A minibinder against the methylase UbiE

The surface this binder covers is a stretch of strand flanked by glycine-rich loops, with aromatic side chains from a nearby helix. It belongs to the ubiquinone/menaquinone biosynthesis C-methylase UbiE from Streptomycetaceae.

The target sequence, which may be one domain of the protein: MPLTSKSLPEYWNTYKPHKGEGEPPPPAVDSFEWTQYPGHGPGADFLREPRTALELGSAEGKEAYFLARRGVEVTAVDFSPAQVARARLWWEGTPGLSFVNAEACEYLASTATTYDAVYSRWGAAWFTDPAVLVPLVARRLSPRGLLALSQAEPIDGFYGPQAMYGNGLSGRRLPVLRWSYSPEMWTELLAKSGFTDIDAYVLPAPEPDNVGTLMVRAHAPAKRRSRQAPRRRVQDLPRQAEPPAG

The 63-residue minibinder that serves as the first parent sequence: MKIKLLPEIKDKKKDYSVKIFIPNAEADDEKDLRRKINMLTKVEALMADIDYDDLEFEILSVS

In silico complex, binder last:
């Protein structure tokens, strides 16, 4: 079932990642975190060295800000108007950083921009059907660009769309779908969409018996296969032939 | 599968009620099922910024 139900925007707009009253100050940003455990796992080097990047599900924009401070041109997309407004305020004046309030698949389908890296840190890749998302990402990657994502490790035997109900606006229960795939399932899906150099694995939690982190990275092809030689149509128009000299 | 989490009443305002539906869930036995649900509950606690130790759950039905 596609993630176009009308309940999803209401859920994410009311989602509060921080407890407490009022607006929290922006965090100090000195790392790019893929996992739920500070200092654990790879950092921004997992993205290699992109010139341009697109984050899907950026929330408060911490990771996007980290990259932009280091010279990456970053577009960060989030479904929540409240999160986008906060991120814009927090990171105002950061060169090369743009926040867009949009649904991830809608953004990918409508943009003409391509990116060296598209990434989702506990973001849209978890809350969007991968069979819909992955082909859209493939169209927006530059040659040799990459897709990278992280989310909670899958639970063996609990694959596919997973739904839960929580309180939404005005106390109505709103379903939220998440997609849980194994590393093998991610690998198969990505290969079907033309990705190569696929690396999918579970990074174990630092402490035993805690939830680990699914890590996935895959690369777009270096270039399209040539279908035929370049056309010479403009130069193919008839020219006046000059007679050979004598 | 449906799971109703029965939050412990700690004090005034933190009542969470969560129903989790897990289609096509696979487990070897009840012990394995509880282990997997325990892992899922840890993920939900993380997402909700709740101390995992404050949660209890009860399996309501398996279908």
């Amino acid at each position: 079932m596609p993630l176009t139900s009308k309940s999803l925007p209401e859920y994410w707009n009311t989602y509060k990642p921080h407890k407490g009253e009022g607006e929290p100050p922006p965090p100090a940003v000195d790392s790019f975190e893929w996992t739920q455990y500070p200092g654990h796992g790879p950092g921004a080097d997992f993205l290699r060295e992109p010139r341009t990047a697109l984050e899907l599900g950026s929330a408060e924009g911490k990771e996007a800000y980290f990259l932009a401070r280091r010279g990456v041109e970053v577009t960060a997309v989030d479904f929540s108007p409240a999160q986008v407004a906060r991120a814009r305020l927090w990171w105002e004046g950061t060169p090369g950083l743009s926040f867009v309030n949009a649904e991830a698949c809608e953004y990918l389908a409508s943009t003409a921009t391509t990116y060296d890296a598209v990434y989702s840190r506990w973001g849209a890749a978890w809350f969007t059907d991968p069979a819909v998302l992955v082909p859209l990402v493939a169209r927006r990657l530059s040659p040799r660009g990459l897709l990278a994502l992280s989310q909670a490790e899958p639970i063996d035997g609990f694959y596919g769309p997973q739904a839960m109900y929580g309180n939404g606006l005005s106390g109505r229960r709103l379903p939220v779908l998440r997609w849980s795939y194994s590393p093998e399932m991610w690998t198969e899906l990505l290969a079907k969409s033309g990705f190569t150099d696929i690396d999918a694995y579970v990074l174990p939690a630092p402490e035993p018996d805690n939830v680990g982190t699914l890590m996935v990275r895959a690369h777009a092809p270096a270039k399209r296969r040539s279908r035929q030689a370049p056309r010479r149509r403009v130069q193919d128009l008839p020219r006046q032939a000059e007679p050979p000299a004598g | 599968m449906k799971i109703k989490l029965l939050p412990e009443i700690k004090d005034k305002k933190k009542d969470y009620s969560v129903k989790i539906f897990i289609p096509n869930a696979e487990a070897d036995d009840e012990k394995d099922l509880r282990r997997k649900i325990n892992m899922l509950t840890k993920v939900e606690a993380l997402m909700a910024d709740i101390d995992y130790d404050d949660l209890e759950f009860e399996i309501l039905s398996v279908s």

Every structure and binding outcome here comes from prediction, and none has been checked by experiment. Each mutant is compared with the parent sequence, meaning the best design so far, which is replaced only when a mutant improves on it.

What does M47E do in the binder's helix? The mutant is predicted to bind more weakly. A flexible hydrophobic side chain becomes a charged one that is costly to bury, but neither version can be placed reliably on the target, so no particular contact can be blamed.

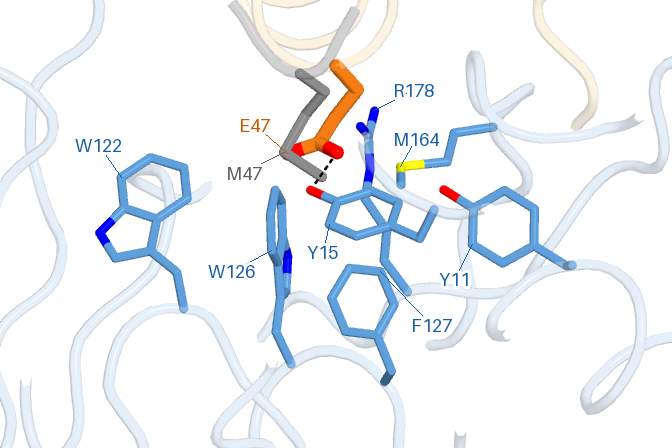
M47E near target W122, W126 and F127, with the old side chain gray, the new one orange and target residues blue. Each close-up shows one of several predicted models, with close polar atoms joined by dashes; some don't hold up in repeat predictions, and the text doesn't count them.

How about K36V, in the same helix? Predicted binding is about the same. A long, positive side chain gives way to a short, branched one, and the binder's position on the target remains uncertain.

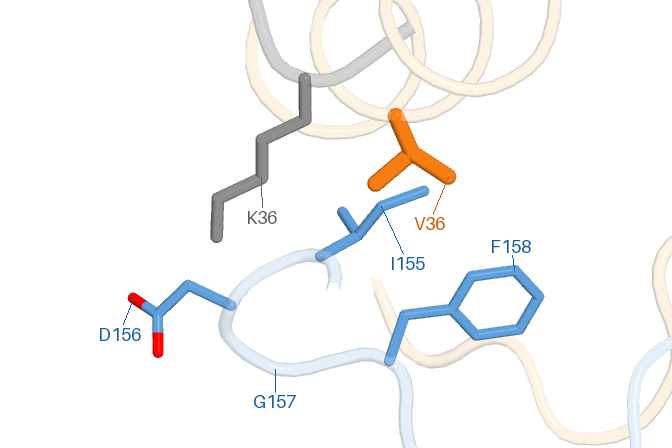
K36V beside target I155, D156, G157 and F158.

Does F21V, in the binder's second strand, make a difference? It leaves predicted binding essentially unchanged. With or without the aromatic ring, there is no trustworthy arrangement from which to read contacts.

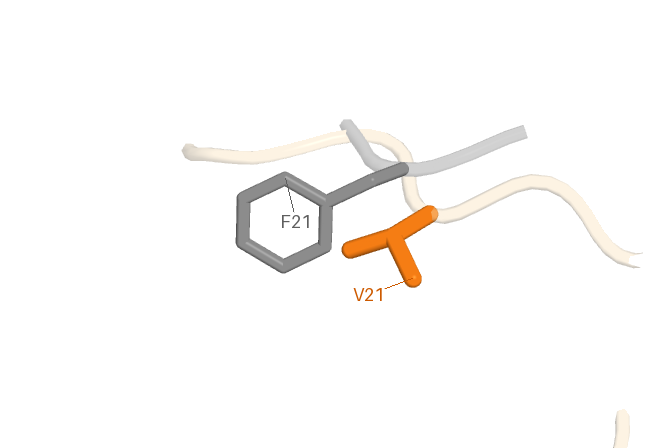
F21V, with the old binder laid onto the new pose and no target residue close enough to draw.

What happens when E26R reverses a charge in the third strand? Weaker binding is predicted. The placement is doubtful both before and after, so contacts offer no explanation.

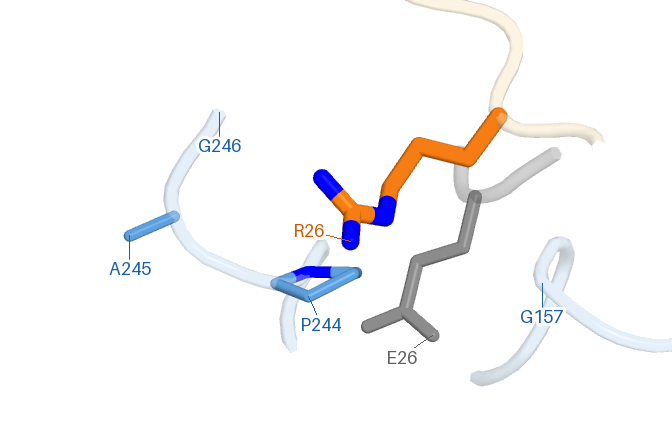
E26R with target G157, P244, A245 and G246.

And if the substitution is F21Y? This mutant is predicted to bind more tightly, and it becomes the parent sequence. The binder now takes a definite position, with the backbone of its Y21 hydrogen-bonded to the backbone of target A163, as in paired strands. Phenylalanine and valine have the same backbone groups, so that bond alone does not explain the preference. Tyrosine's hydroxyl may suit a partly exposed site and favor this arrangement indirectly.

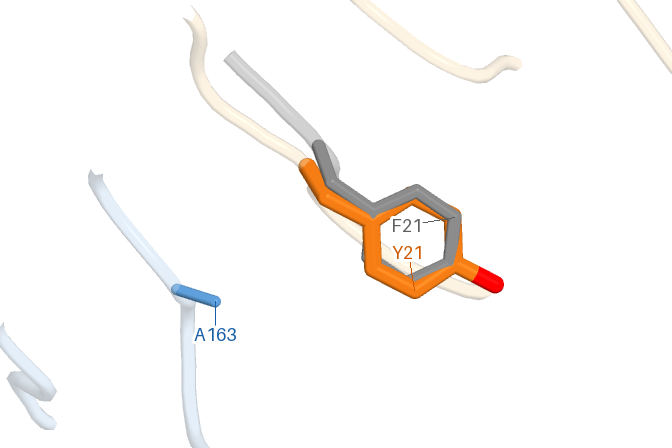
F21Y beside target A163.

With Y21 in place, how does E26N fare? It is expected to bind more weakly. Binder E26 makes a backbone-to-backbone hydrogen bond with target G157, whereas the asparagine mutant has no dependable placement. The bond does not involve the side chain, so glutamate's length or charge may matter in some less direct way.

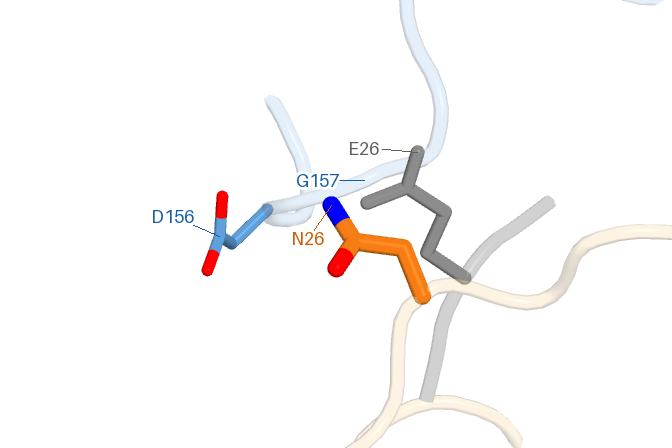
E26N next to target D156 and G157.

What follows from L5Q in the first strand? The prediction is weaker binding. Binder L5 has no consistent contact with the target in this parent sequence, yet polar glutamine leaves the binder's position uncertain. Perhaps leucine supports the binder's own fold, since no lost contact at this position accounts for the result.

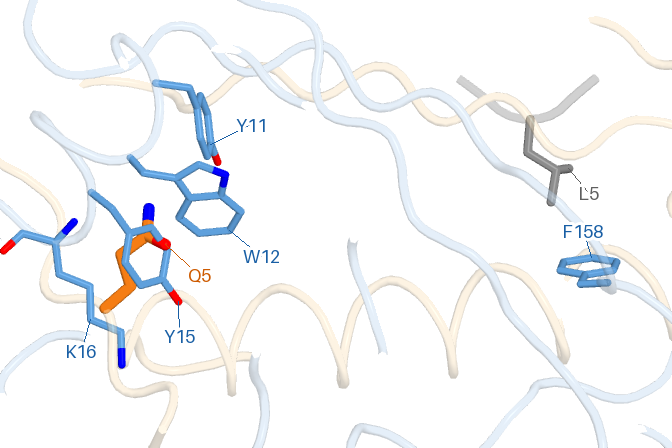
L5Q laid onto the parent sequence's pose, with target Y11, W12, Y15, K16 and F158.

What does E26R do alongside Y21? Here it is predicted to bind much more weakly. The well-defined arrangement that joins the backbones of binder E26 and target G157 is no longer found with confidence. The penalty may be larger than before because there is now an ordered interface to lose.

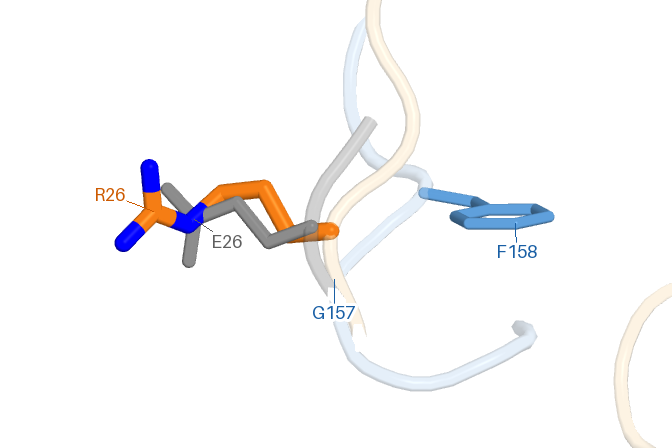
E26R laid onto the parent sequence's pose, near target G157 and F158.

How does K42R, in the helix, compare? The mutant is modelled as binding far more weakly. Binder K42 hydrogen-bonds to the backbone of target D209 and rests against target V211, while the arginine version cannot be positioned reliably. Both residues are positive, which suggests that shape matters: lysine's compact tip may fit this loop where a broad guanidinium group does not.

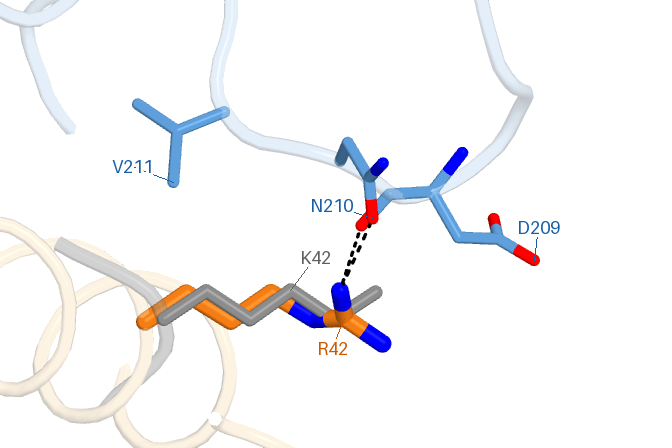
K42R beside target D209, N210 and V211.

What comes of E26D, which keeps the negative charge on a shorter side chain? This mutant is predicted to bind more weakly. The parent's backbone bond to target G157 again gives way to an uncertain arrangement. With aspartate, asparagine and arginine all falling short, charge alone seems insufficient. Glutamate's reach, or its greater ease in a strand compared with aspartate, may contribute.

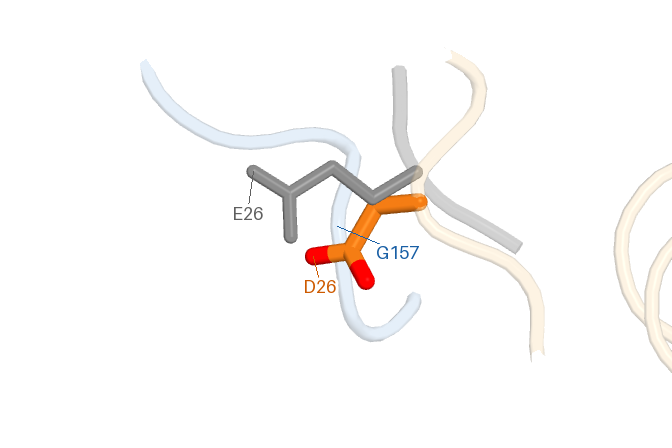
E26D next to target G157.

What about E44W, back in the helix? Binding is predicted to weaken. Binder E44 forms a salt bridge with target R178, and with tryptophan the complex becomes uncertain. Replacing the arginine's negative partner with a bulky neutral ring is a plausible cause.

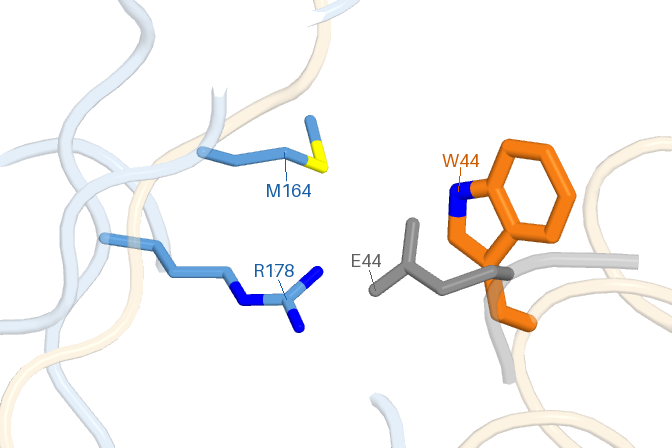
E44W laid onto the parent sequence's pose, with target M164 and R178.

How does the second strand respond to K19V? The mutant is predicted to bind far more tightly, so V19 joins Y21 in the parent sequence. Lysine and valine both make a backbone hydrogen bond with the backbone of target Y165, and the differences appear elsewhere. The backbone of binder S17 now bonds to target N167, binder V18 meets target G166, and binder L33 leans on target F158, although binder M47 loses contact with target W122. Valine branches close to the backbone and favors an extended conformation, so it may steady the strand that pairs with the target.

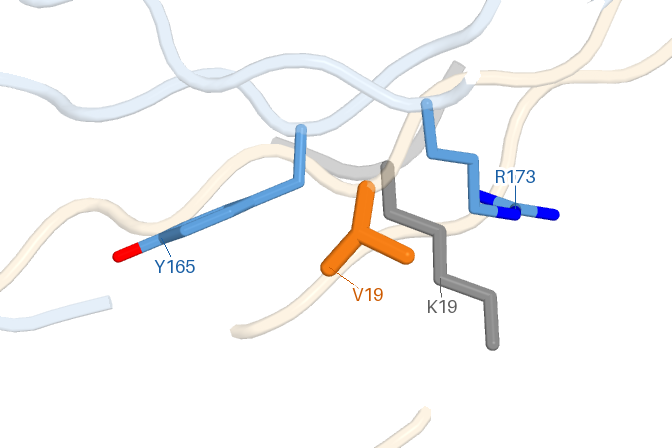
K19V with target Y165 and R173.

What is the effect of D15Q, in the loop before that strand? Much weaker binding is predicted. Binder D15 only grazes target N167, G168 and L169, and glutamine keeps no lasting contact. Elsewhere, binder S17 loses a hydrogen bond to target R173, and binder L46 and M47 part from target V211 and F127, respectively. New contacts from binder M1 to target F158 and from binder M47 to target Y15 apparently do not compensate. Aspartate often helps shape turns, so its removal may shift how the whole binder sits.

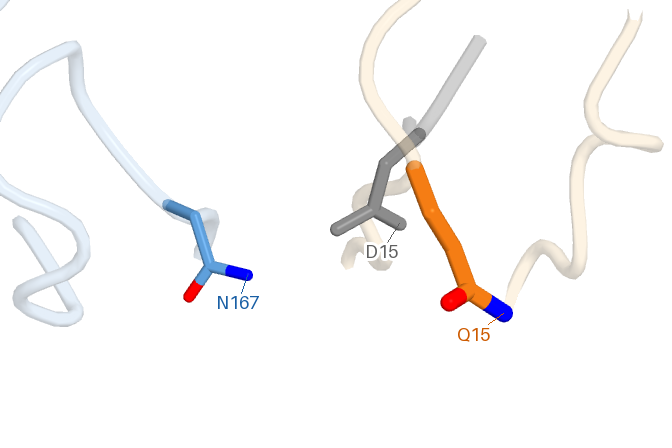
D15Q near target N167.

And Y16R, one residue along? It is expected to bind far more tightly, and R16 is carried forward with V19 and Y21. Binder Y16 lies against target G168 and L169. Arginine keeps the contact with L169 and adds a hydrogen bond to its backbone. Next door, binder S17 moves its backbone pairing from target N167 to G168 and gives up its bond to target R173, while binder V18 leaves target G166. Binder L5 and L6 gain contacts with target F158 and M1, respectively. Arginine may suit this loop because it offers both a hydrocarbon stem for packing and hydrogen-bond donors for exposed carbonyls.

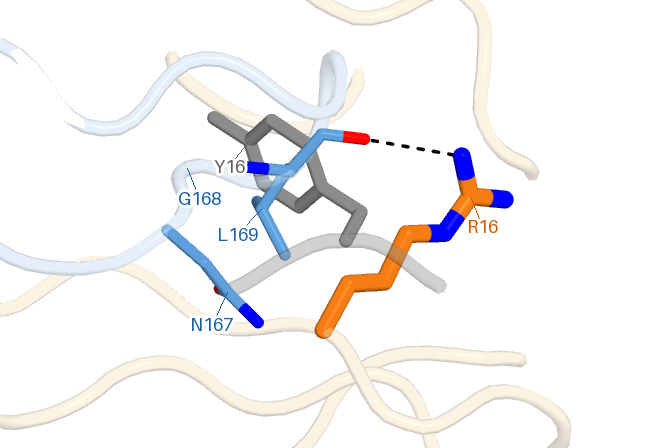
Y16R beside target N167, G168 and L169.

Where does I9Q, in the first strand, leave the design? The mutant is modelled as binding much more weakly. Binder I9 merely brushes target L169, and glutamine makes no consistent contact, a small local change for so large an effect. However, binder R16 loses its hydrogen bond to target L169, and binder L5 and L6 come away from target F158 and M1. Binder M1 reaches target F158 and binder D15 forms a salt bridge with target R173, but positive binder K4 also approaches that arginine. Isoleucine probably helps hold the strand in shape for its neighbors.

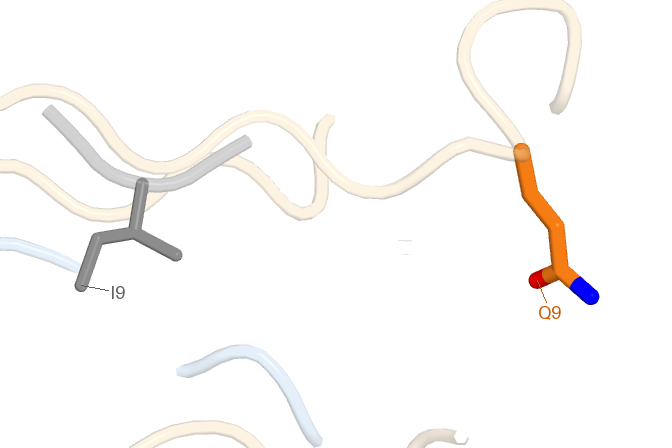
I9Q, with the old binder laid onto the new pose and no target residue near enough to draw.

What happens with A25W in the third strand? Predicted binding is weaker. Alanine and tryptophan both touch target F158, so the large ring gains no new partner. Meanwhile, binder L6 and Y21 lose contact with target M1, and binder E26 no longer rests against target G157. The extra bulk may nudge the binder away from a surface that alanine already fits.

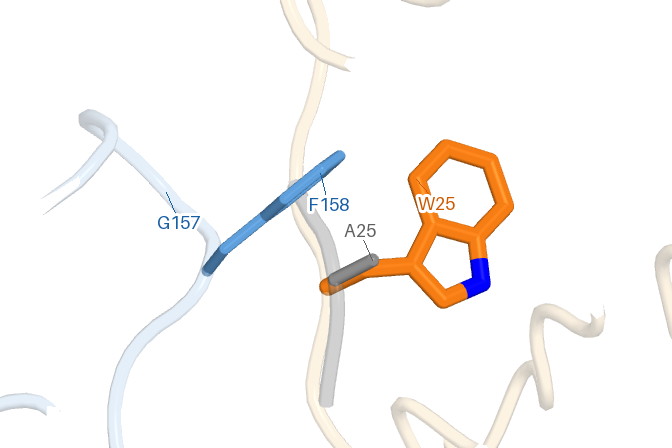
A25W beside target G157 and F158.

How does A48N fare in the helix? It is predicted to bind about as tightly as the parent sequence, which keeps its alanine. Asparagine preserves the contact with target L169 and adds hydrogen bonds to target S170 and R172. Binder P23 and L46 also gain contacts with target P161 and V211, respectively. Hydrogen bonds near the rim of an interface compete with water, which may be why these additions bring no clear benefit.

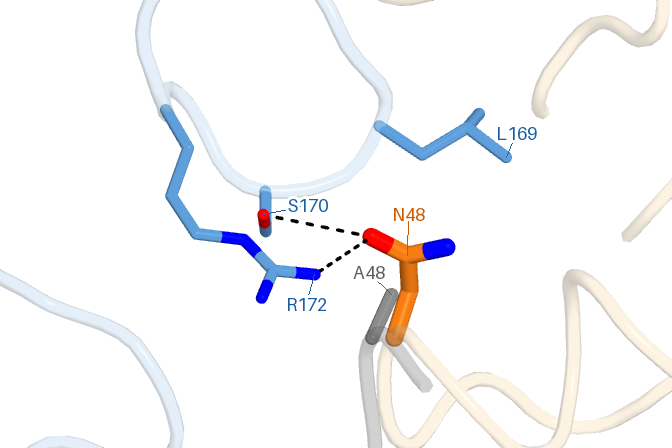
A48N with target L169, S170 and R172.

What does D11H do in the first strand? Computed binding is essentially unchanged, and the substitution is not kept. Either side chain only skims target L169. Binder R16 trades its hydrogen bond to that residue for contacts with target G168 and G171, the backbone of binder M47 bonds to target R172, and binder A48 loses touch with target L169. These gains and losses seem to cancel.

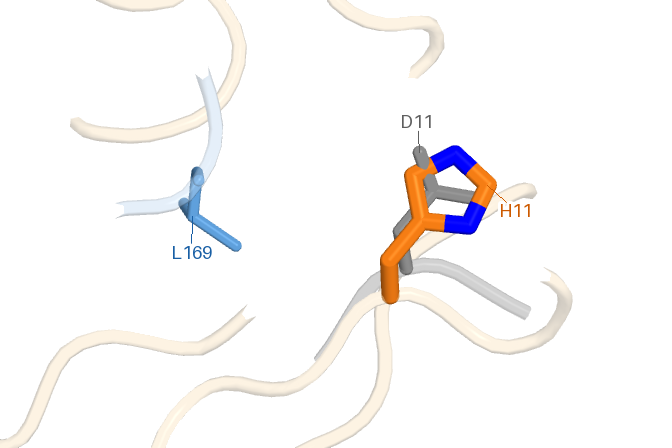
D11H near target L169.

The best design of the series carries Y16R, K19V and F21Y. It has a confidently modelled interface and is predicted to bind far more tightly than the starting design.

Its sequence: MKIKLLPEIKDKKKDRSVVIYIPNAEADDEKDLRRKINMLTKVEALMADIDYDDLEFEILSVS

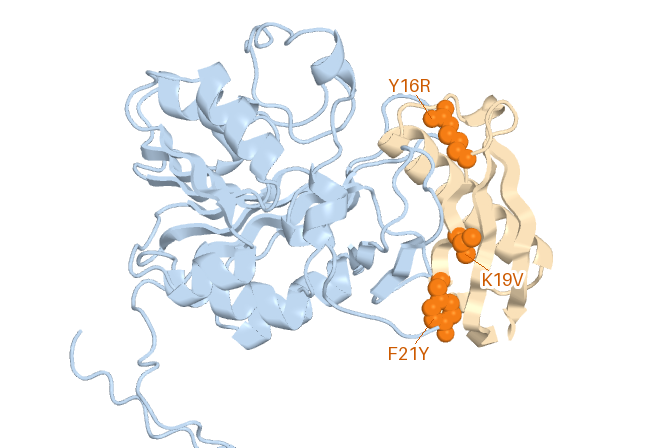
The whole final complex, with the target pale blue, the binder pale orange and the side chains from Y16R, K19V and F21Y as orange spheres.

What, then, does this target want from a binder? The predictions favor a strand that pairs with its exposed backbone, with binder Y21 bonded to target A163, V19 to target Y165, and S17 to target N167 and G168. They prefer tyrosine to phenylalanine or valine at binder position 21, strand-forming valine to lysine at 19, and arginine to tyrosine at 16, beside target L169.

Around that strand, the favored design supplies hydrophobic side chains. Binder L5, I22, A25, L33 and I37 gather around target F158, binder V43, L46 and M47 cover the patch around target W122 and W126, and binder V18, A48, I50 and L55 meet target L169. Among the binder's charged positions, the predictions favor glutamate at 44 opposite target R178, lysine at 42 for the backbone of target D209, and glutamate at 26 beside target G157.

They argue against tryptophan at binder positions 25 and 44, a negative charge at 47, and even conservative substitutions at 26 and 42. They also favor keeping binder L5, I9 and D15 over glutamine, which suggests that a residue with little direct contact can still matter by holding the binding surface in shape.